A tyrosine on a target loop forms the hub of this binding site, with two helices of the starting binder gathered around its ring. The target is an AraC family ligand binding domain-containing protein from Clostridium, possibly just one domain of it, and the design was a 91-residue minibinder.

Target sequence: MNKSKINYYYKDMPDKNFFVDIFEVKVNKLGATFEENWHEHLQFFYFIQGSALIRCNYKSIHVKAGDFIIVNSNELHYCESLCDNLIYYIIRVDLSFLFSSQMDSCQTKFMVPLAKNLILFKNLVRNDKDILNCADKIIEEYFSKGLDMNWL

Starting binder: MSEDEELKREYLNELLGDAKRDPDDREEVIEVMIDAVKKGKTPKEIYKELKERGFSDKSAPRIAGFLISIVRYNSPEEVLDFIKDYVEENQ

Predicted complex (target, then binder):
């Protein structure tokens, strides 16, 4: 059976040749938004609307619009909506791209240790305009690439 | 007891409650965790062992993920002490 070959905590990238996946989640009821899990991908939550309880490594954090959560590689995470109009983005980064032949010193200094869990981020980012501006730009660029052919 | 240790205990209580088979399952989970810490097992190895033992698709990744979470920030000795203290407190 093919089910026994699937790792339930591994998230397939929609484009296996691309290192980032971004998608919007809209939740219209209270309660869990996904089954608690972990995976090798680095993951971010960017909360746009509403409020939620997010748990990383058994520690719960109350989040609201404008909050940004970093989930380290292989870090247990769970999200529970506290409202009926929750909106957030998930950004997943496939760290395996760090092992390409075109690594520079920045990739070696930061990306390899992140993939090896030698550098770990704190989970909550709040009131950091530079990070939020970057997140907004990354999301805009991600979805605009699906439209590049239309404007050419 | 620190706030962090209280949170770990609360989560482990929830986790073992969700294992849901019987008291032997709680003891079995504890034994799997101890062995994994002593042998330095990876997240995937722990998950696969739990699945082979019949733990659910919901419980197995959570047990493995919790253990990884505490091993990541603590020495093996500190983790084993935490587990020992937890067992003694919940007899």
């Amino acid at each position: 059976m093919n089910k026994s070959k699937i790792n339930y905590y591994y998230k397939d990238m929609p484009d296996k040749n691309f290192f980032v996946d971004i998608f919007e989640v809209k939740v219209n009821k209270l309660g869990a938004t996904f089954e608690e899990n972990w995976h090798e991908h680095l993951q971010f939550f960017y909360f746009i609307q509403g409020s939620a309880l997010i748990r990383c490594n058994y520690k719960s954090i109350h989040v609201k619009a404008g909050d940004f959560i970093i989930v380290n590689s292989n870090e247990l995470h769970y999200c529970e909506s506290l409202c009926d109009n929750l909106i957030y983005y998930i950004i997943r980064v496939d760290l395996s791209f760090l092992f390409s032949s075109q690594m520079d010193s920045c990739q070696t200094k930061f990306m390899v240790p992140l993939a090896k869990n030698l550098i770990l981020f704190k989970n909550l980012v709040r009131n950091d305009k530079d990070i939020l501006n970057c997140a907004d730009k990354i999301i805009e660029e991600y979805f605009s690439k699906g439209l590049d052919m239309n404007w050419l | 007891m620190s706030e962090d240790e209280e949170l770990k205990r609360e989560y482990l209580n929830e986790l073992l409650g969700d294992a849901k088979r019987d008291p032997d399952d709680r003891e079995e989970v504890i034994e799997v965790m101890i062995d994994a810490v002593k042998k330095g097992k990876t997240p995937k190895e722990i998950y696969k062992e739990l699945k082979e033992r019949g733990f659910s698709d919901k419980s197995a990744p959570r047990i493995a993920g919790f253990l990884i979470s505490i091993v990541r920030y603590n020495s093996p000795e500190e983790v084993l002490d935490f587990i020992k203290d937890y067992v003694e407190e919940n007899q």

That tyrosine, Tyr58, met binder helices 1 and 4, while the target's Trp38 met helices 3 and 4. All structures were computed, as was every verdict on whether binding rose, fell or held; nothing was measured. Each mutant was built on the running best and compared with it.

## Mutant 1: R62S

The binder's Arg62, in helix 4, formed a salt bridge with the target's Glu36, despite lying near the target's positive Arg55. Serine here ranked far worse. No reliable pose emerged, but the likely cost was the ion pair, which a short, neutral side chain cannot make.

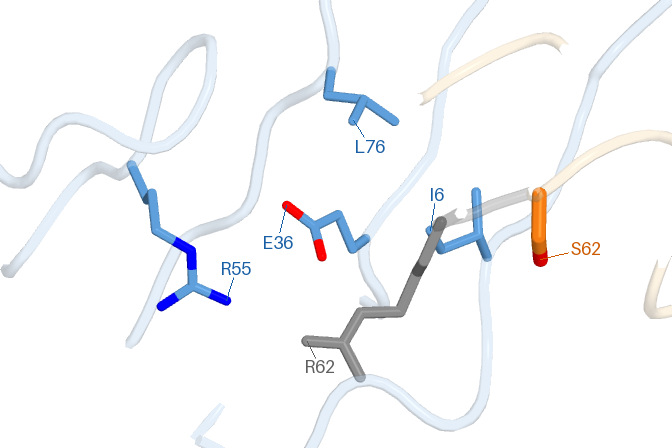
R62S near the target's Glu36, Arg55 and Leu76, with the old side chain gray, the new one orange and target residues blue. Throughout, dashed lines are the polar contacts of just the one model drawn; only those that persist from model to model count as bonds in the text.

## Mutant 2: R72H

Further along helix 4, Arg72 paired with the target's Glu75, touched Leu120, and hydrogen-bonded to Asn117 and the backbone of Ser73 and Asn74. The mutant ranked worse. Histidine kept Asn117 and Leu120 but lost the salt bridge and backbone bonds, probably because it is shorter and mostly uncharged.

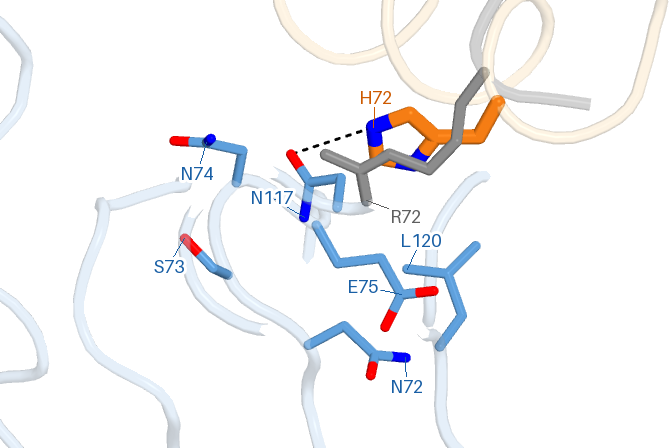
R72H with the target's Ser73, Asn74, Glu75, Asn117 and Leu120.

## Mutant 3: I68F

Ile68 of helix 4 rested against the target's Trp38. With phenylalanine, the design ranked better and became the running best. The ring lay against the target's Asn74 instead. Elsewhere, binder Lys48 reached target Tyr9 and binder Ile70 reached Tyr58, although binder Ser69 lost its hydrogen bond to Asn57. The benefit may have come from a modest reseating of the interface.

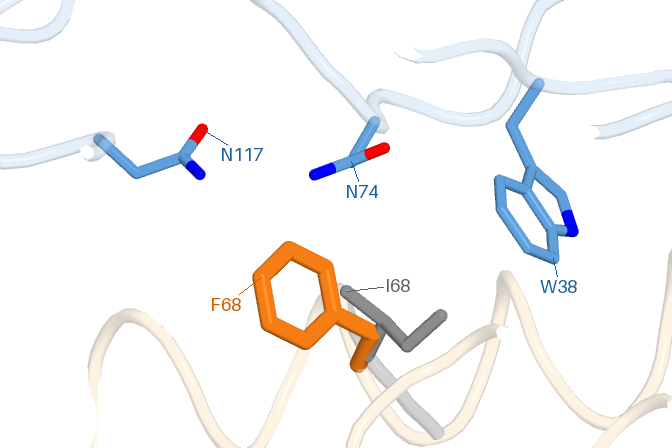
I68F beside the target's Trp38, Asn74 and Asn117.

## Mutant 4: P61Q/R72F

Pro61, in helix 4, touched the target's Tyr8 and made a backbone hydrogen bond to Trp38. Arg72 engaged the target's Glu75, Leu120 and Ser73 backbone. Together the substitutions ranked far worse.

Gln61 added hydrogen bonds to the backbone of Tyr8 and Trp38, while Phe72 offered only packing, and the binder's Glu14 lost its salt bridge to Arg55. Removing the charge at position 72 is a plausible cause, given R72H, but neither substitution was tested alone.

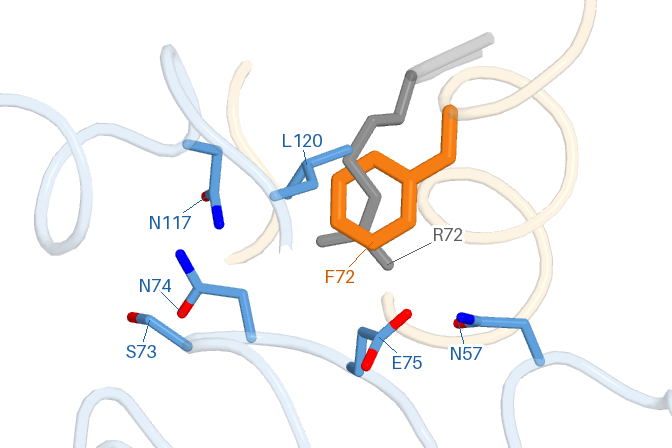
R72F among the target's Ser73, Asn74, Glu75, Asn117 and Leu120.

## Mutant 5: P43Q

In helix 3, Pro43 lay against the target's Trp38. Glutamine ranked better and was carried forward. It preserved that contact and hydrogen-bonded to the target's Asn74 backbone, while the binder's Tyr47 also settled onto Trp38. Glutamine probably suited the spot because its methylenes can cover a ring while its amide reaches a polar partner.

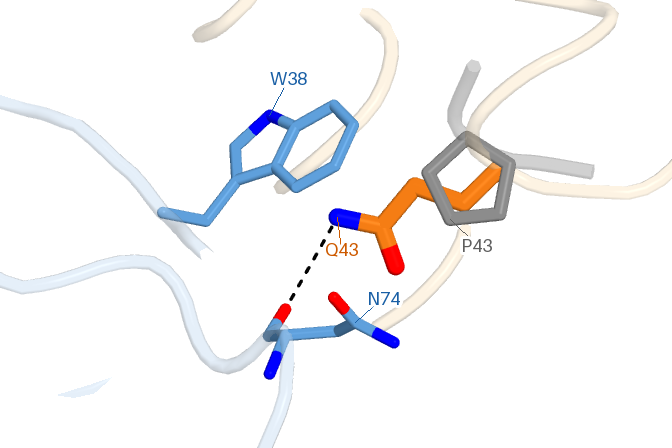
P43Q with the target's Trp38 and Asn74.

## Mutant 6: Y47L

One helical turn away, Tyr47 touched the target's Tyr9 and Trp38. The leucine mutant ranked about the same and was not kept. It retained only Trp38, suggesting that the contact with Tyr9 contributed little.

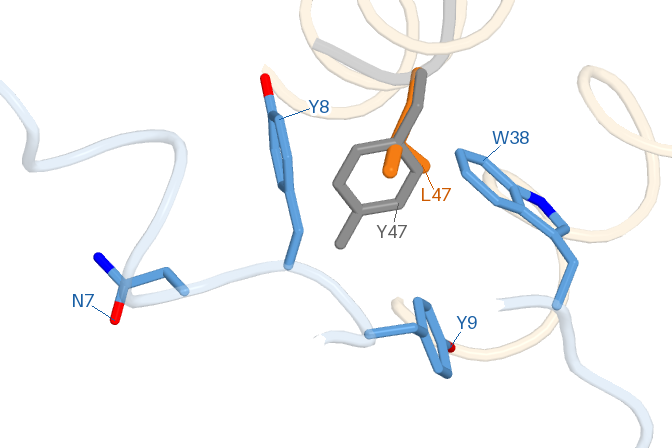
Y47L near the target's Tyr8, Tyr9 and Trp38.

## Mutant 7: G65P

Gly65, within helix 4, only grazed the target's Trp38 and Leu76. Proline ranked far worse. It pressed against both residues, but the binder's Tyr11 lost its hold on Glu36 and Leu76, and the salt bridge from binder Asp4 to target Lys59 disappeared. The ring probably crowded a close approach, and proline also strains a helix by removing a backbone hydrogen bond donor.

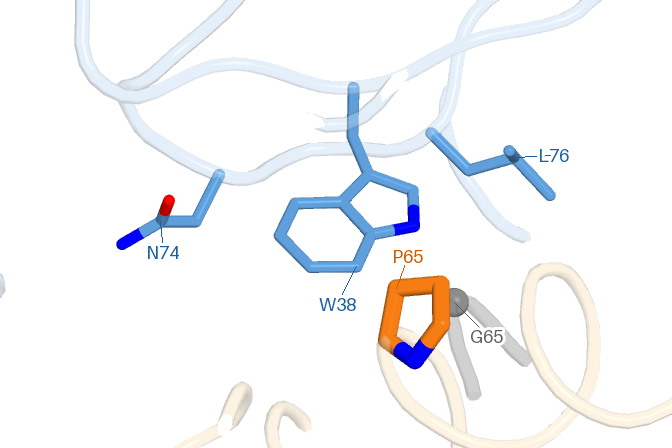
G65P against the target's Trp38, Asn74 and Leu76.

## Mutant 8: E14G

The binder's Glu14, in helix 1, formed a salt bridge with the target's Arg55. Changing it to glycine left the ranking essentially unchanged, and the running best stood. Glycine made no lasting contact, so the ion pair appeared dispensable, as solvent-exposed ones often are.

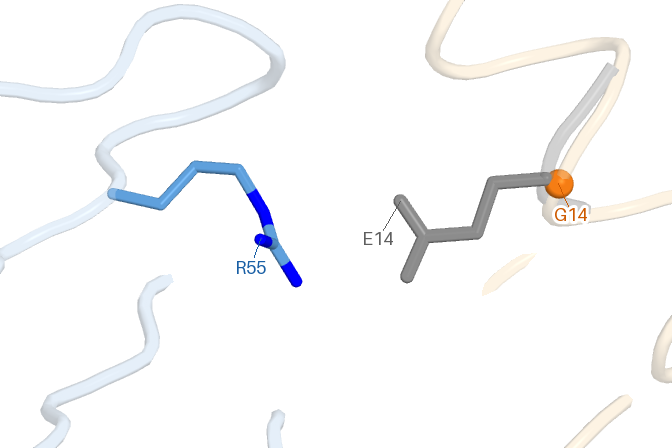
E14G opposite the target's Arg55.

## Mutant 9: Y11L

Tyr11 of helix 1 hydrogen-bonded to the target's Glu36 and nestled against Arg55, Tyr58 and Leu76. This substitution ranked far worse. Leucine found no stable partner, and the binder's Asp4 and Leu7 each lost an interaction with Tyr58. Tyrosine's broad ring and polar tip had apparently anchored the helix.

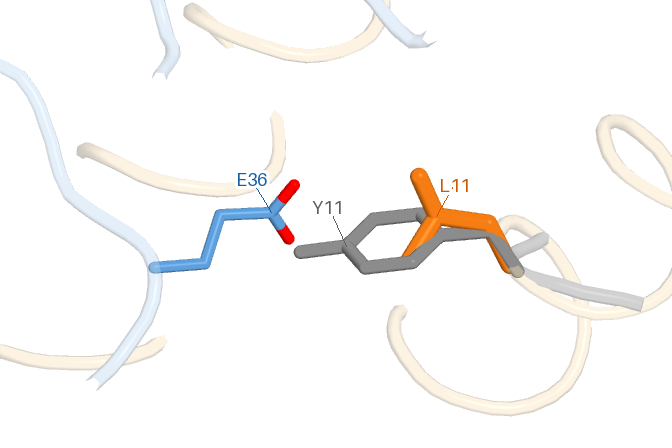
Y11L and the target's Glu36, with the old binder laid onto the new pose.

## Mutant 10: A19V/P61I

Ala19 sat in a binder loop without a steady target contact, and Pro61 made its backbone hydrogen bond to the target's Trp38. The pair ranked better, and both substitutions entered the running best.

Ile61 kept the backbone bond and packed against the target's Tyr8, Asn37 and Trp38, while binder Arg72 gained a bond to the Asn74 backbone. Val19 stayed clear of the target. Hydrophobic packing at position 61 is an attractive explanation, but the two effects were not separated.

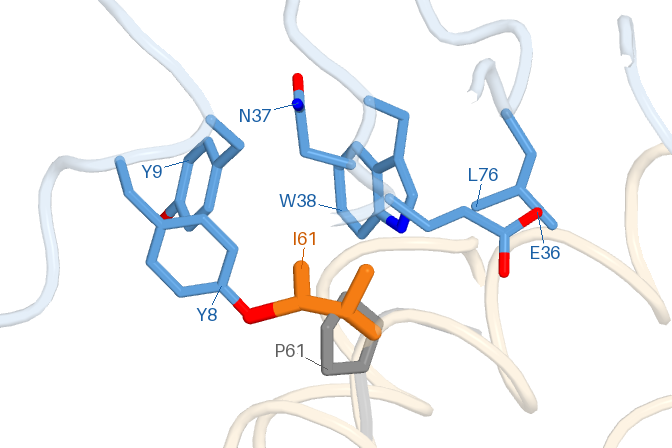
P61I among the target's Tyr8, Tyr9, Glu36, Asn37 and Trp38.

## Mutant 11: R72K

By now, the binder's Arg72 was hydrogen-bonded to the target's Asn74 backbone and touching Leu120. Lysine ranked about level, so arginine stayed. Lys72 kept Leu120 and traded the backbone bond for a salt bridge with Glu75. Taken with the histidine and phenylalanine mutants, this suggested a preference for a long, positive side chain.

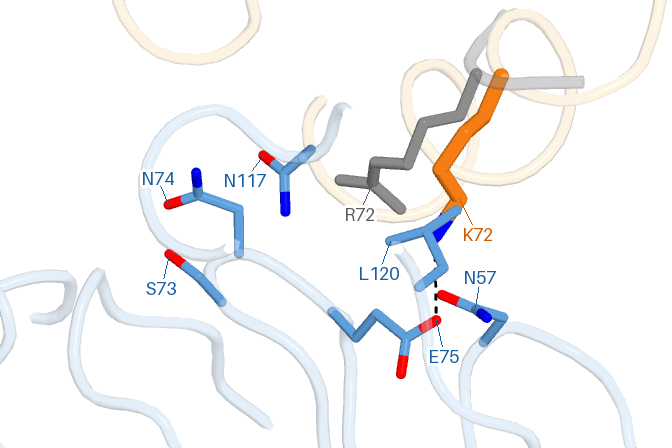
R72K with the target's Asn74, Glu75 and Leu120.

## Mutant 12: S69A

Ser69 of helix 4 sat against the target's Asn57 and Tyr58. The ranking hardly moved with alanine, which was not adopted. Ala69 touched only Asn57. The serine hydroxyl had already lost its hydrogen bond with I68F, so it probably had little left to contribute.

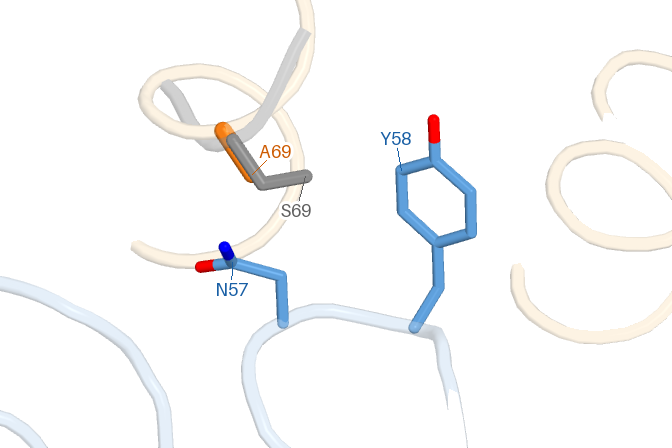
S69A beside the target's Asn57 and Tyr58.

## Mutant 13: I61V/Y73F

The binder's Ile61 contacted the target's Tyr8, Asn37 and Trp38, and Tyr73, in helix 4, leaned on the target's Leu120. This mutant ranked on a par with the running best and did not replace it. Val61 lost the packing against Trp38 but kept the backbone bond, and Phe73 still met Leu120. Neither the extra methyl nor the hydroxyl seemed essential, though they were removed together.

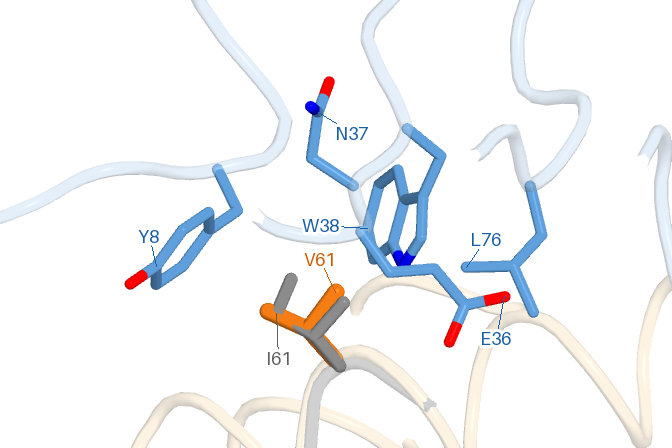
I61V near the target's Tyr8, Asn37 and Trp38.

## Mutant 14: G65Y

Gly65, in glancing contact with the target's Trp38 and Leu76, was next changed to tyrosine. The result ranked far worse. Tyr65 hydrogen-bonded to the target's Asn57 and touched Trp38, Tyr58, Asn74, Glu75 and Leu76. However, the pose shifted, and binder Asp4 lost both Tyr58 and Lys59. As with proline, added bulk seemed to buy local contacts at the expense of helix 1.

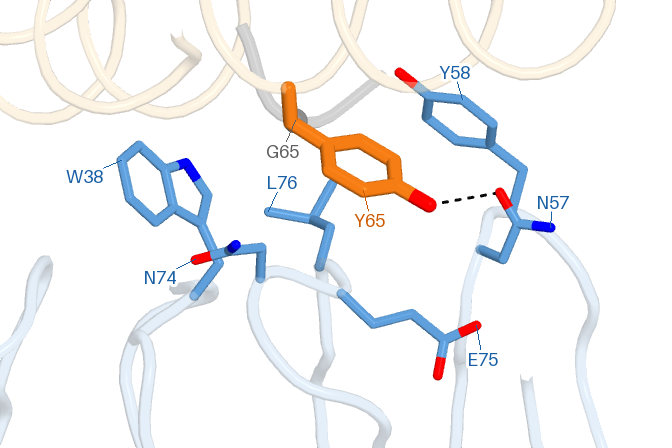
G65Y amid the target's Trp38, Asn57, Tyr58, Asn74, Glu75 and Leu76.

## Mutant 15: D4Y

In helix 1, Asp4 touched and hydrogen-bonded to the target's Tyr58 and formed a salt bridge with Lys59. Tyrosine in its place ranked far worse. It merely lay against Lys59, and that packing probably could not replace a compact carboxylate serving both target residues.

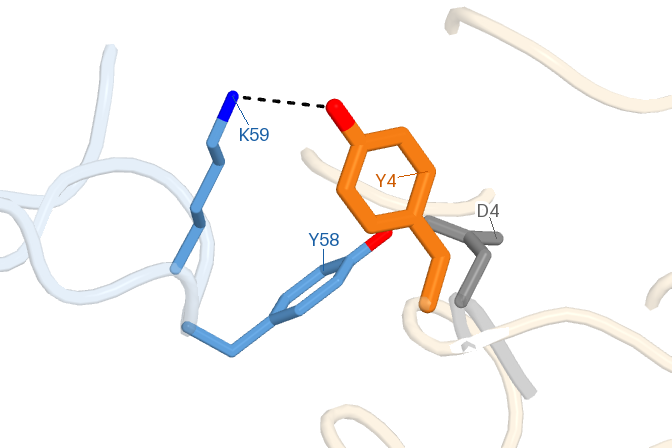
D4Y with the target's Tyr58 and Lys59.

## Mutant 16: Y73K

The binder's Tyr73 rested on the target's Leu120. Lysine made no clear difference to the ranking and was set aside. It only brushed Leu120, implying that an aromatic ring was optional here.

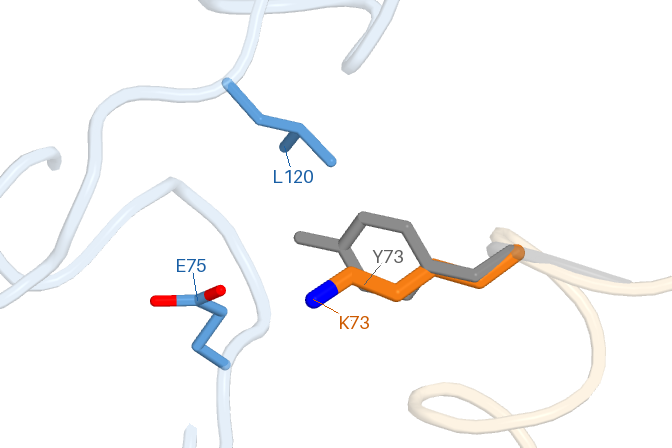
Y73K near the target's Glu75 and Leu120.

## Mutant 17: D57Q

Asp57, in helix 4, made only faint contact with the target's Tyr8. The glutamine mutant ranked much like the running best, which was retained. The longer side chain did pack against Tyr8, but this contact was probably too peripheral to matter.

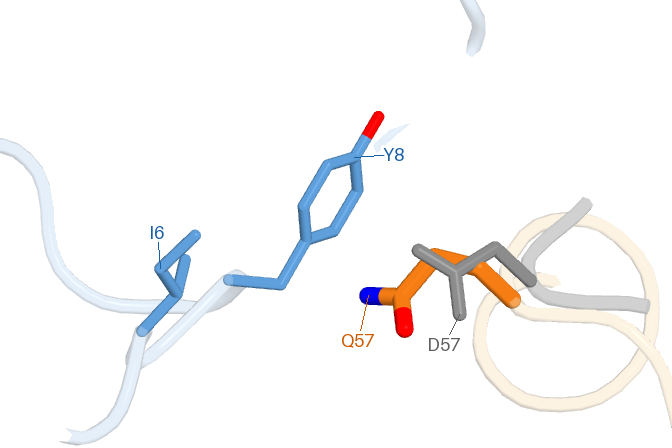
D57Q beside the target's Ile6 and Tyr8.

## Mutant 18: E6R

Glu6 of helix 1 had no consistent target partner. Reversing its charge left the ranking about where it was, and the substitution was not kept. Arg6 found no partner either, consistent with a position outside the interface.

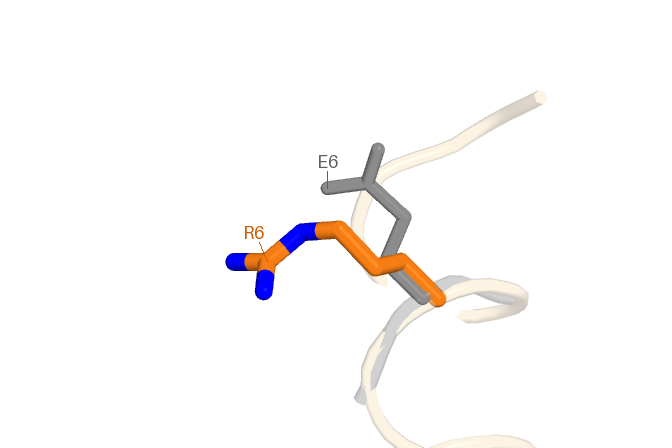
E6R, with no target residue close enough to be drawn.

## What the target wants from a binder

The overall best was mutant 10, carrying A19V/P43Q/P61I/I68F. It ranked far better than the start, with a confidently predicted interface.

Final binder: MSEDEELKREYLNELLGDVKRDPDDREEVIEVMIDAVKKGKTQKEIYKELKERGFSDKSAIRIAGFLFSIVRYNSPEEVLDFIKDYVEENQ

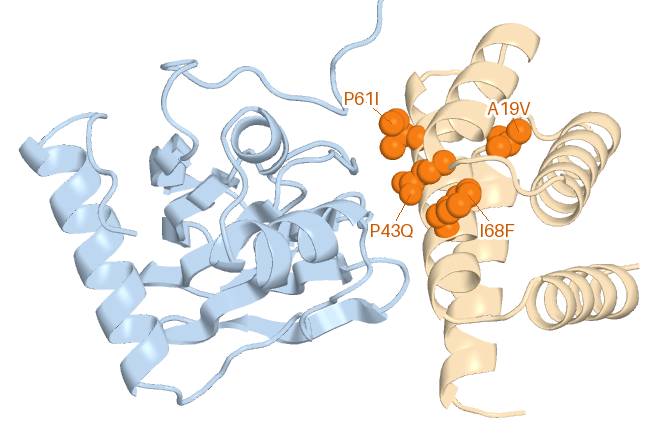
The final complex, with the target pale blue, the binder pale orange and side chains that differ from the start as orange spheres.

The predictions favored keeping three binder anchors: Asp4 as a small acid for the target's Tyr58 and Lys59, Tyr11 as a hydroxyl-bearing ring between Glu36 and Tyr58, and Arg62 as a positive partner for Glu36. Binder position 72 did best with arginine or lysine near the target's Asn74 and Glu75.

Around the target's Trp38, they favored glutamine at binder position 43 and, less certainly, a branched hydrophobic residue at 61. Phenylalanine was preferred at 68, although it had no steady target contact in the final model. Binder positions 6, 14, 47, 57, 69 and 73 tolerated the substitutions tried.

The predictions argued against stripping an anchor of its charge or ring, placing a neutral ring at binder position 72, or filling the space at Gly65. There, both larger residues touched more of the target yet ranked far worse.